The starting design is a 64-residue minibinder set against a bacterial DUF5615 domain-containing protein. Every structure and outcome described here comes from computation, and nothing has been measured.

Target sequence: MSYLVDAQLPPALAQWLREAGYNEACAVRELGLRDADDGEIWKEAHARGLTVITKDEDFAQRAQTGAPGPQIIWLRIGNTSNAALRAWLLPRIPQIAALLAQGCRVVEVR

Starting binder sequence: MPYEVELDLIFDDGFYFHAVLADEGARSPAEIEERADRILAELEGSTRRRRLRIRRRRVRPLRA

Predicted complex (target, then binder):
């Protein structure tokens, strides 16, 4: 239930998750990782046990190779307003969380 | 020996997830398929949206 929101997603998403009860959700800027490359984000998320929420296929592909690292939520939503992203993602979170709790390494959300 | 299962999950509200479970300890495709079956049963039993209209699973070895 600890989520790390990638830099390409709005930082407000971390706030929405905290308001929904996922109190340990954070954005990369809140961890001092605003300018970190993908490798640094991967390593930090893994070390802290955070699940990375991203739109970037490369995180999902790396996790699928079996490389040690964080669990990945891969969002397949296009460019959209913050309100549309919130309305789309938040209702899906209970199923995403259940899949992650069952040990899924990658959850792609369409 | 390591295997992965890919699951396509479509719920009655149109929610669609593709999930990947990797099990480096599985000794056979049957072992990871049993784990996938337990995941699906728990999802259907634990969600208020219990209708899983279409699901697929594909078992394949992880690439070395």
């Amino acid at each position: 239930m600890s989520y790390l929101v990638d830099a390409q997603l709005p930082p407000a998403l971390a706030q929405w998750l905290r308001e929904a009860g996922y109190n340990e959700a954070c954005a990369v800027r809140e961890l001092g990782l605003r300018d970190a490359d993908d490798g640094e984000i991967w390593k930090e998320a893994h070390a802290r046990g955070l699940t990375v929420i991203t739109k970037d296929e490369d995180f999902a592909q790396r996790a699928q190779t079996g490389a040690p690292g964080p669990q990945i939520i891969w969002l397949r939503i296009g460019n959209t307003s913050n309100a549309a992203l919130r309305a789309w993602l938040l209702p899906r979170i209970p199923q995403i969380a259940a899949l992650l709790a069952q040990g899924c390494r990658v959850v792609e959300v369409r | 020996m390591p295997y992965e299962v890919e699951l396509d999950l479509i719920f009655d509200d149109g929610f669609y997830f593709h999930a990947v479970l990797a099990d480096e300890g599985a000794r056979s495709p049957a072992e990871i398929e049993e784990r996938a079956d337990r995941i699906l049963a728990e999802l259907e039993g634990s969600t208020r949206r219990r209708r899983l209209r279409i699901r697929r699973r594909r078992v394949r070895p992880l690439r070395a």

The binder's second strand pairs with a target strand, with backbone hydrogen bonds from binder Tyr16, His18 and Val20 to target Arg110, Glu108, Val106 and Arg105. Binder Phe17 reaches between that strand and a target helix, among Arg92, Gln95, Ile96, Leu99, Val107 and Val109. The binder's own helix rests alongside, with Leu43 on target Leu99, and Ile39 and Glu42 on target Gln102. This design is the first baseline.

The first mutant changes binder valine 20 to threonine and leucine 43 to tryptophan, and predicted affinity falls. Thr20 keeps the backbone bonds but loses valine's packing against target Gln64 and Val106. Trp43 spreads onto target Gln95 and Ala98, while binder Ala19 loses touch with target Leu99. Either added polarity or added bulk could be responsible.

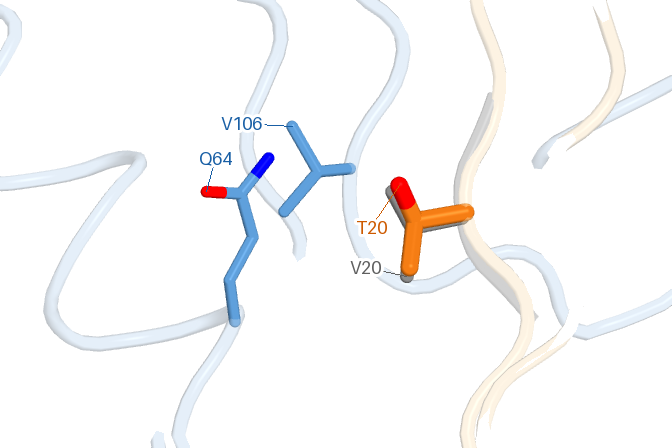
Binder valine 20 to threonine beside target Gln64 and Val106, with the old side chain gray, the new one orange and target residues blue. Dashes in these pictures mark polar contacts in a single prediction; the text goes by what most predictions agree on, which may be fewer bonds.

Changing tyrosine 16 to phenylalanine is predicted to be harmless. Either ring lies against target Arg110 and the backbone bond survives, so the hydroxyl seems dispensable. Neutral changes like this are not carried forward.

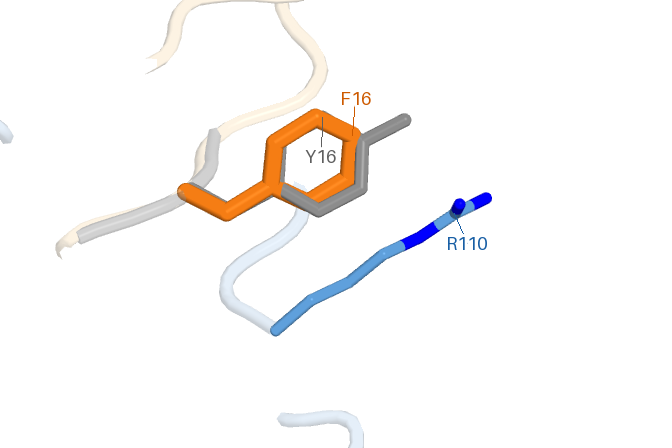
Binder tyrosine 16 to phenylalanine, beside target Arg110.

Predicted affinity falls on changing phenylalanine 15 to aspartate. The ring's packing against target Pro91 and Arg92 gives way to a salt bridge with Arg92. That pairing may not repay the cost of drawing a carboxylate partly out of water.

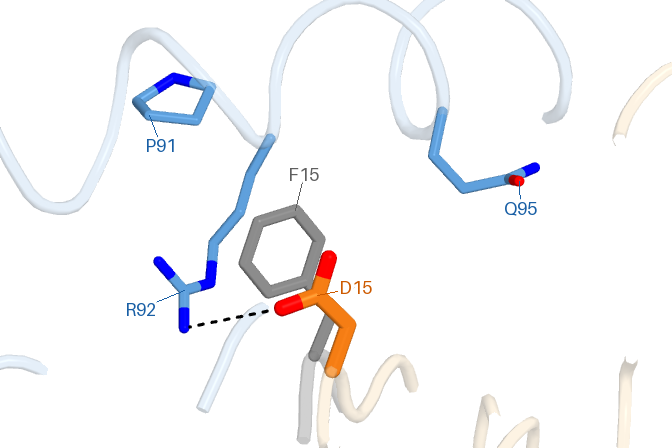
Binder phenylalanine 15 to aspartate, near target Pro91, Arg92 and Gln95.

Phenylalanine 17 to methionine is predicted to be harmful. Methionine reaches most of the same pocket but misses target Arg92, and binder Val20 loses its side-chain contacts. A flexible chain probably fills this site less well than a rigid ring.

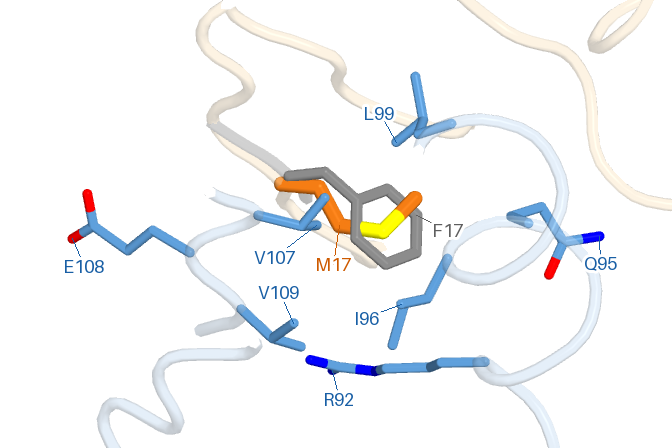
Binder phenylalanine 17 to methionine, among target Arg92, Gln95, Ile96, Leu99, Val107 and Val109.

With alanine 22 to leucine, predicted affinity rises. Alanine has no lasting contact, whereas leucine reaches target Gln64 and Arg105, and binder Glu4 and Glu6 on the first strand gain hydrogen bonds to Gln64. The longer nonpolar side chain appears to extend the interface along the strand. This mutant becomes the baseline.

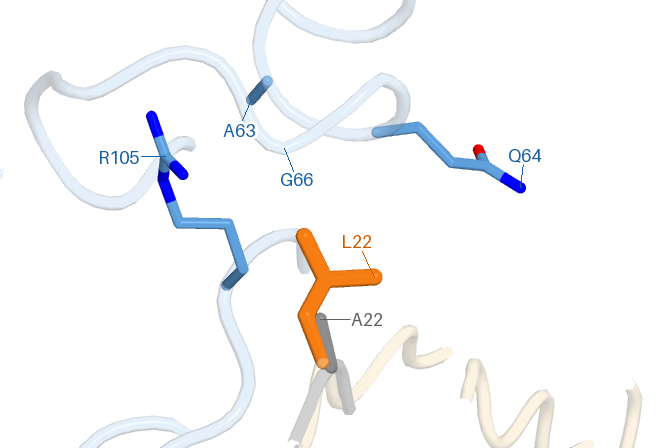
Binder alanine 22 to leucine, near target Ala63, Gln64, Gly66 and Arg105.

Glutamate 6 to lysine leaves predicted affinity about level. Lysine only grazes target Gln64, and both new hydrogen bonds to that residue disappear. This suggests that they are not the main source of the gain from Leu22.

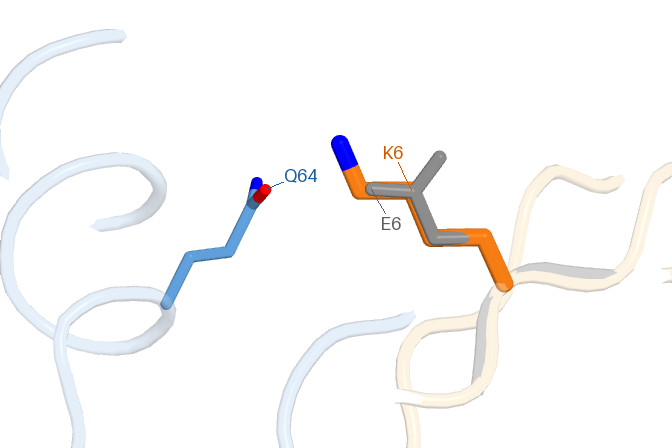
Binder glutamate 6 to lysine, beside target Gln64.

The next change, phenylalanine 15 to alanine, is predicted to be harmless. Alanine still touches target Arg92 but leaves Pro91, while binder Arg50 gains hydrogen bonds to the target's Pro91 backbone and Gln95. Since the ring can go, the aspartate result probably reflects more than lost packing.

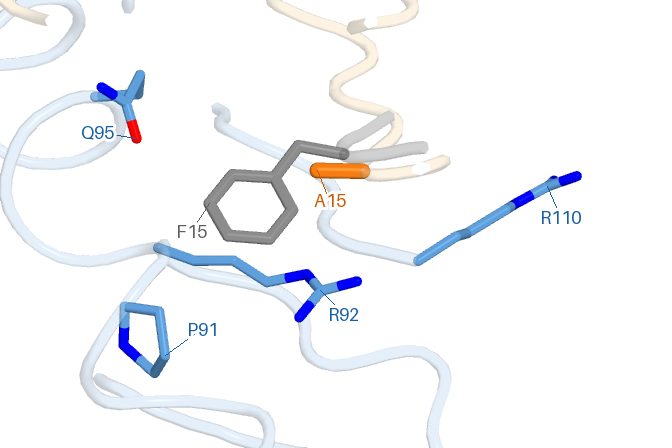
Binder phenylalanine 15 to alanine, near target Pro91, Arg92, Gln95 and Arg110.

Histidine 18 to arginine makes little difference to predicted affinity. Arginine keeps the backbone bond and packing with target Glu108, adds a salt bridge to it, and hydrogen bonds to target Gln64. Competition from water and the cost of ordering a long side chain may cancel these additions.

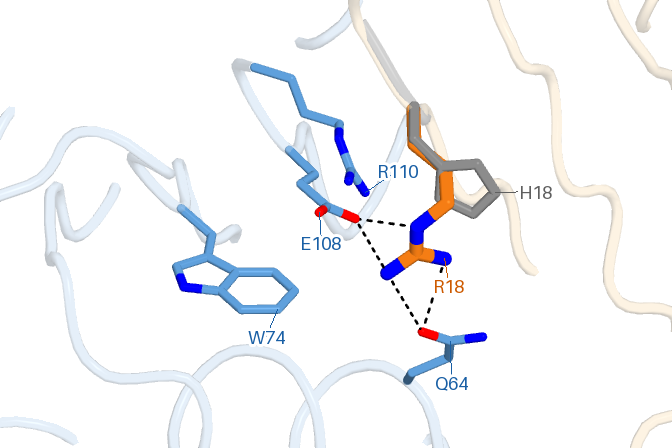
Binder histidine 18 to arginine, among target Gln64, Trp74, Glu108 and Arg110.

On the binder helix, glutamate 42 to glutamine is predicted to be neutral. Packing against target Gln102 becomes a hydrogen bond, and the negative charge seems unnecessary.

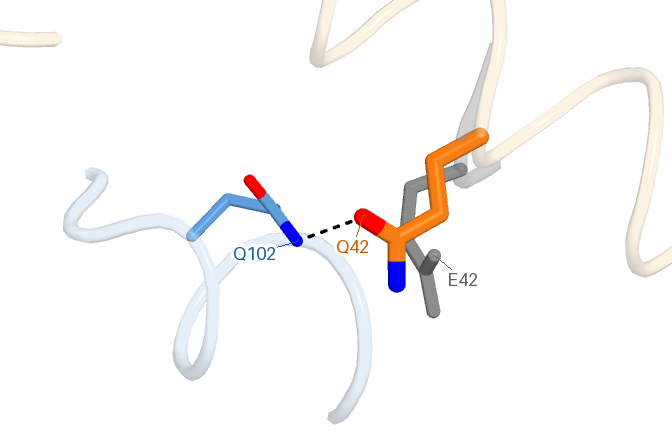
Binder glutamate 42 to glutamine, beside target Gln102.

Changing glutamate 42 to aspartate also holds predicted affinity steady. The shorter acid both touches and hydrogen bonds to target Gln102, so this position appears to accept several polar side chains.

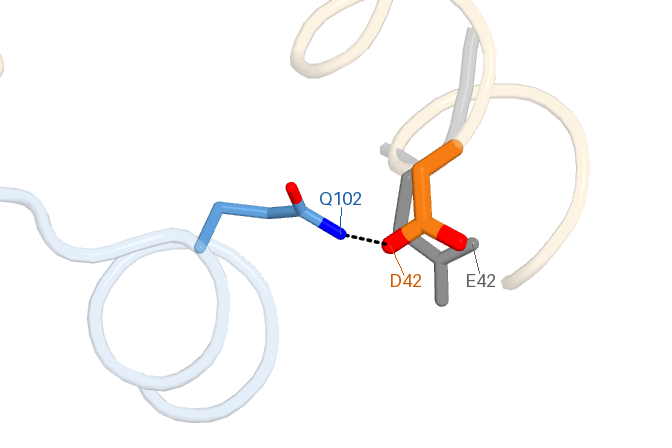
Binder glutamate 42 to aspartate, beside target Gln102.

Tyrosine 16 to phenylalanine, now on the Leu22 baseline, is again predicted to be harmless. Here tyrosine has an extra hydrogen bond to target Arg110. Phenylalanine gives that up but retains the packing and backbone bond, which apparently suffice.

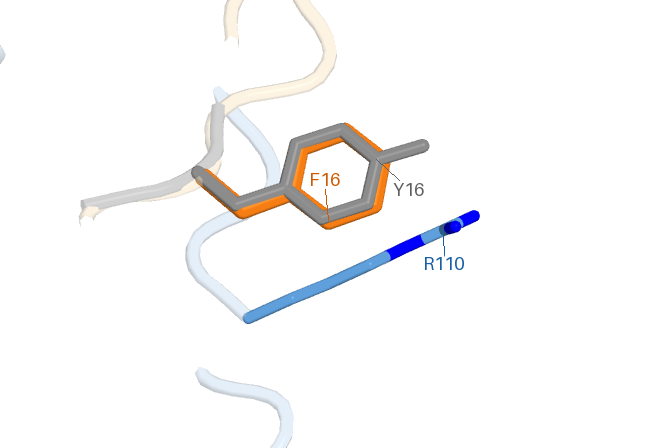
Binder tyrosine 16 to phenylalanine, next to target Arg110.

A double mutant, glutamate 4 to glutamine with phenylalanine 15 to threonine, has about the baseline's predicted affinity. Binder positions 4 and 6 lose their hydrogen bonds to target Gln64. Thr15 leaves target Pro91 but touches and hydrogen bonds to Arg92, and binder Arg50 bonds to target Gln95. These effects may each be small, or they may offset one another.

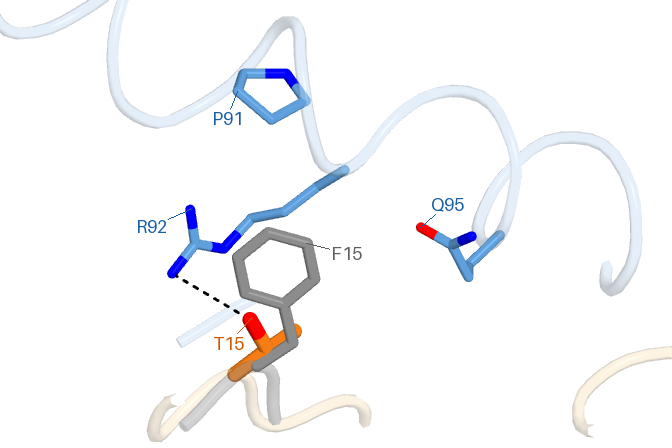
Binder phenylalanine 15 to threonine, near target Pro91, Arg92 and Gln95.

When phenylalanine 17 to histidine is combined with alanine 19 to leucine, predicted affinity falls sharply. In the baseline, Phe17 fills the largely nonpolar pocket and Ala19 fits against target Leu99 and Cys104. The mutant cannot be placed reliably on the target, so there are no new contacts to read. A polar ring in the pocket, crowding at position 19, or both could be the cause.

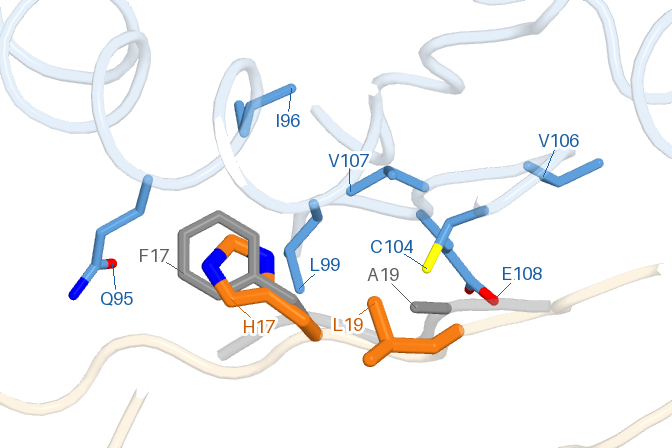
Binder phenylalanine 17 to histidine and alanine 19 to leucine, with target residues including Ile96, Leu99, Cys104 and Val107.

Leucine 43 to valine is predicted to be helpful. Valine keeps the contacts with target Gln95 and Leu99 and adds Ala98, perhaps because a shorter side chain lets the two helices fit more snugly. Val43 joins Leu22 in the baseline.

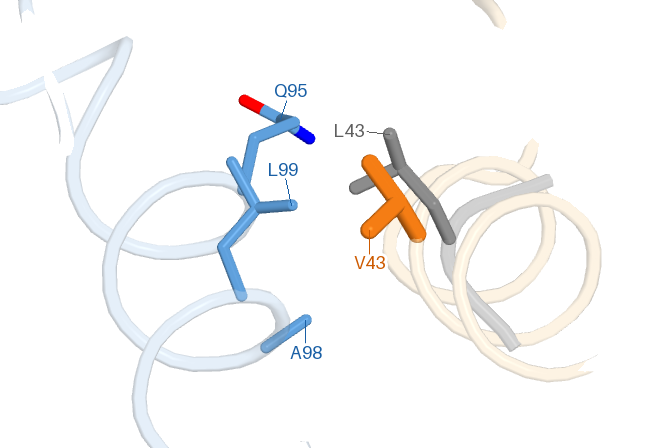
Binder leucine 43 to valine, against target Gln95, Ala98 and Leu99.

In the loop after the binder helix, threonine 47 to leucine lowers predicted affinity. Threonine only brushes target Gln95, whereas leucine presses against it and binder Val43 loses that contact. The new packing may come at the expense of a better fit nearby.

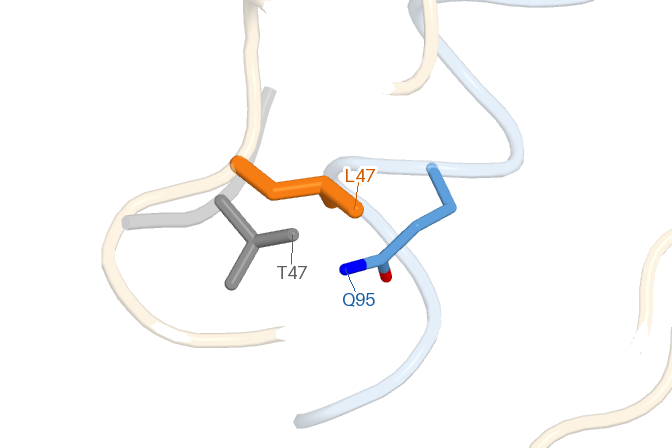
Binder threonine 47 to leucine, beside target Gln95.

Phenylalanine 15 to glutamate is predicted to be harmful. Glutamate touches target Arg92 without forming a salt bridge, and the Pro91 contact goes, although binder Arg50 gains a bond to target Gln95. Both acids have now fared poorly here, suggesting that negative charge is unwelcome despite the neighboring arginine.

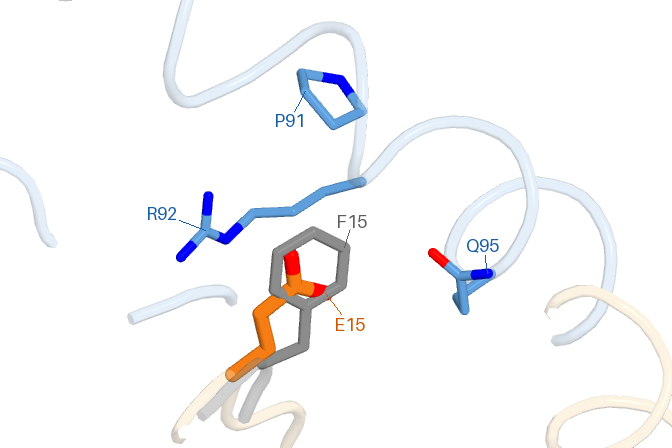
Binder phenylalanine 15 to glutamate, near target Pro91, Arg92 and Gln95.

Predicted affinity hardly moves with serine 46 to alanine. A hydrogen bond to target Gln95 is exchanged for packing against Pro94, apparently an even trade.

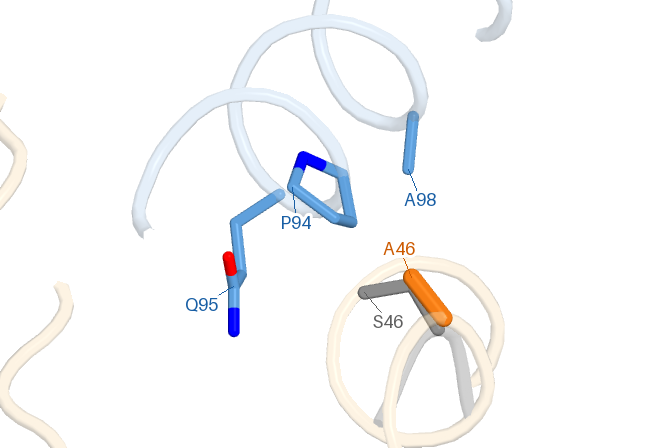
Binder serine 46 to alanine, near target Pro94, Gln95 and Ala98.

Pairing phenylalanine 15 to alanine with leucine 62 to threonine raises predicted affinity. Ala15 only skims target Arg92 and Arg110, and Thr62 loses leucine's faint contact with target Gln64, Thr65 and Gly66. Binder Ser46 now meets target Pro94, and binder Arg50 bonds to the Pro91 backbone, though it also nears the like-charged target Arg92. Ala15 alone is neutral on an earlier baseline and Thr62 is never tested alone, so neither can take the credit, and the contacts do not clearly explain the gain. Both changes are kept.

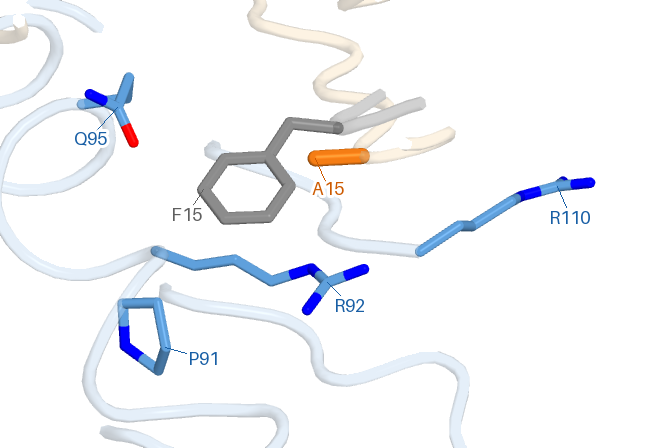
Binder phenylalanine 15 to alanine, with target Pro91, Arg92, Gln95 and Arg110.

This last mutant is the best design overall. It carries Ala15, Leu22, Val43 and Thr62, and its predicted affinity is far above that of the start, with a confidently modelled interface.

Final binder sequence: MPYEVELDLIFDDGAYFHAVLLDEGARSPAEIEERADRILAEVEGSTRRRRLRIRRRRVRPTRA

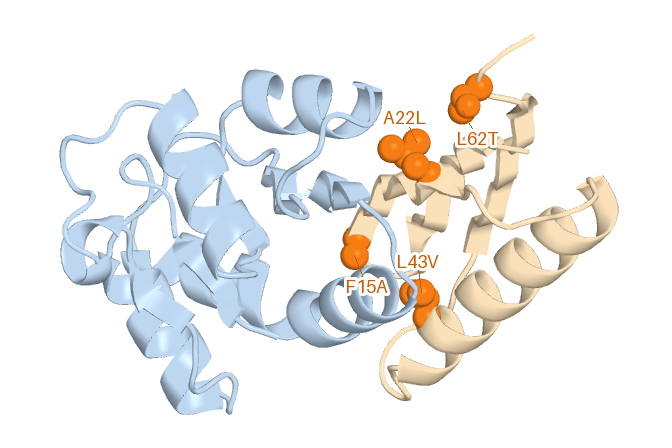
The final complex, with the target pale blue, the binder pale orange and side chains that differ from the start as orange spheres.

For this target, the predictions favor a binder strand whose positions 16, 18 and 20 pair by backbone bonds with the target stretch from Arg105 to Arg110. That strand does best with phenylalanine at 17, in the pocket by target Ile96, Leu99 and Val109, and leucine at 22, reaching target Arg105. Small Ala19 and nonpolar Val20 are prudent to keep, though each is changed only in a double mutant. On the binder helix, compact valine is favored at 43, against target Gln95 and Leu99.

The predictions tolerate either tested ring at binder position 16, alanine in place of the ring at 15, and the substitutions tried at 6, 18, 42 and 46, where gaining or losing a polar contact matters little. They argue against an acid at 15, methionine at 17 and leucine at 47, against Thr20 combined with Trp43, and most strongly against His17 combined with Leu19.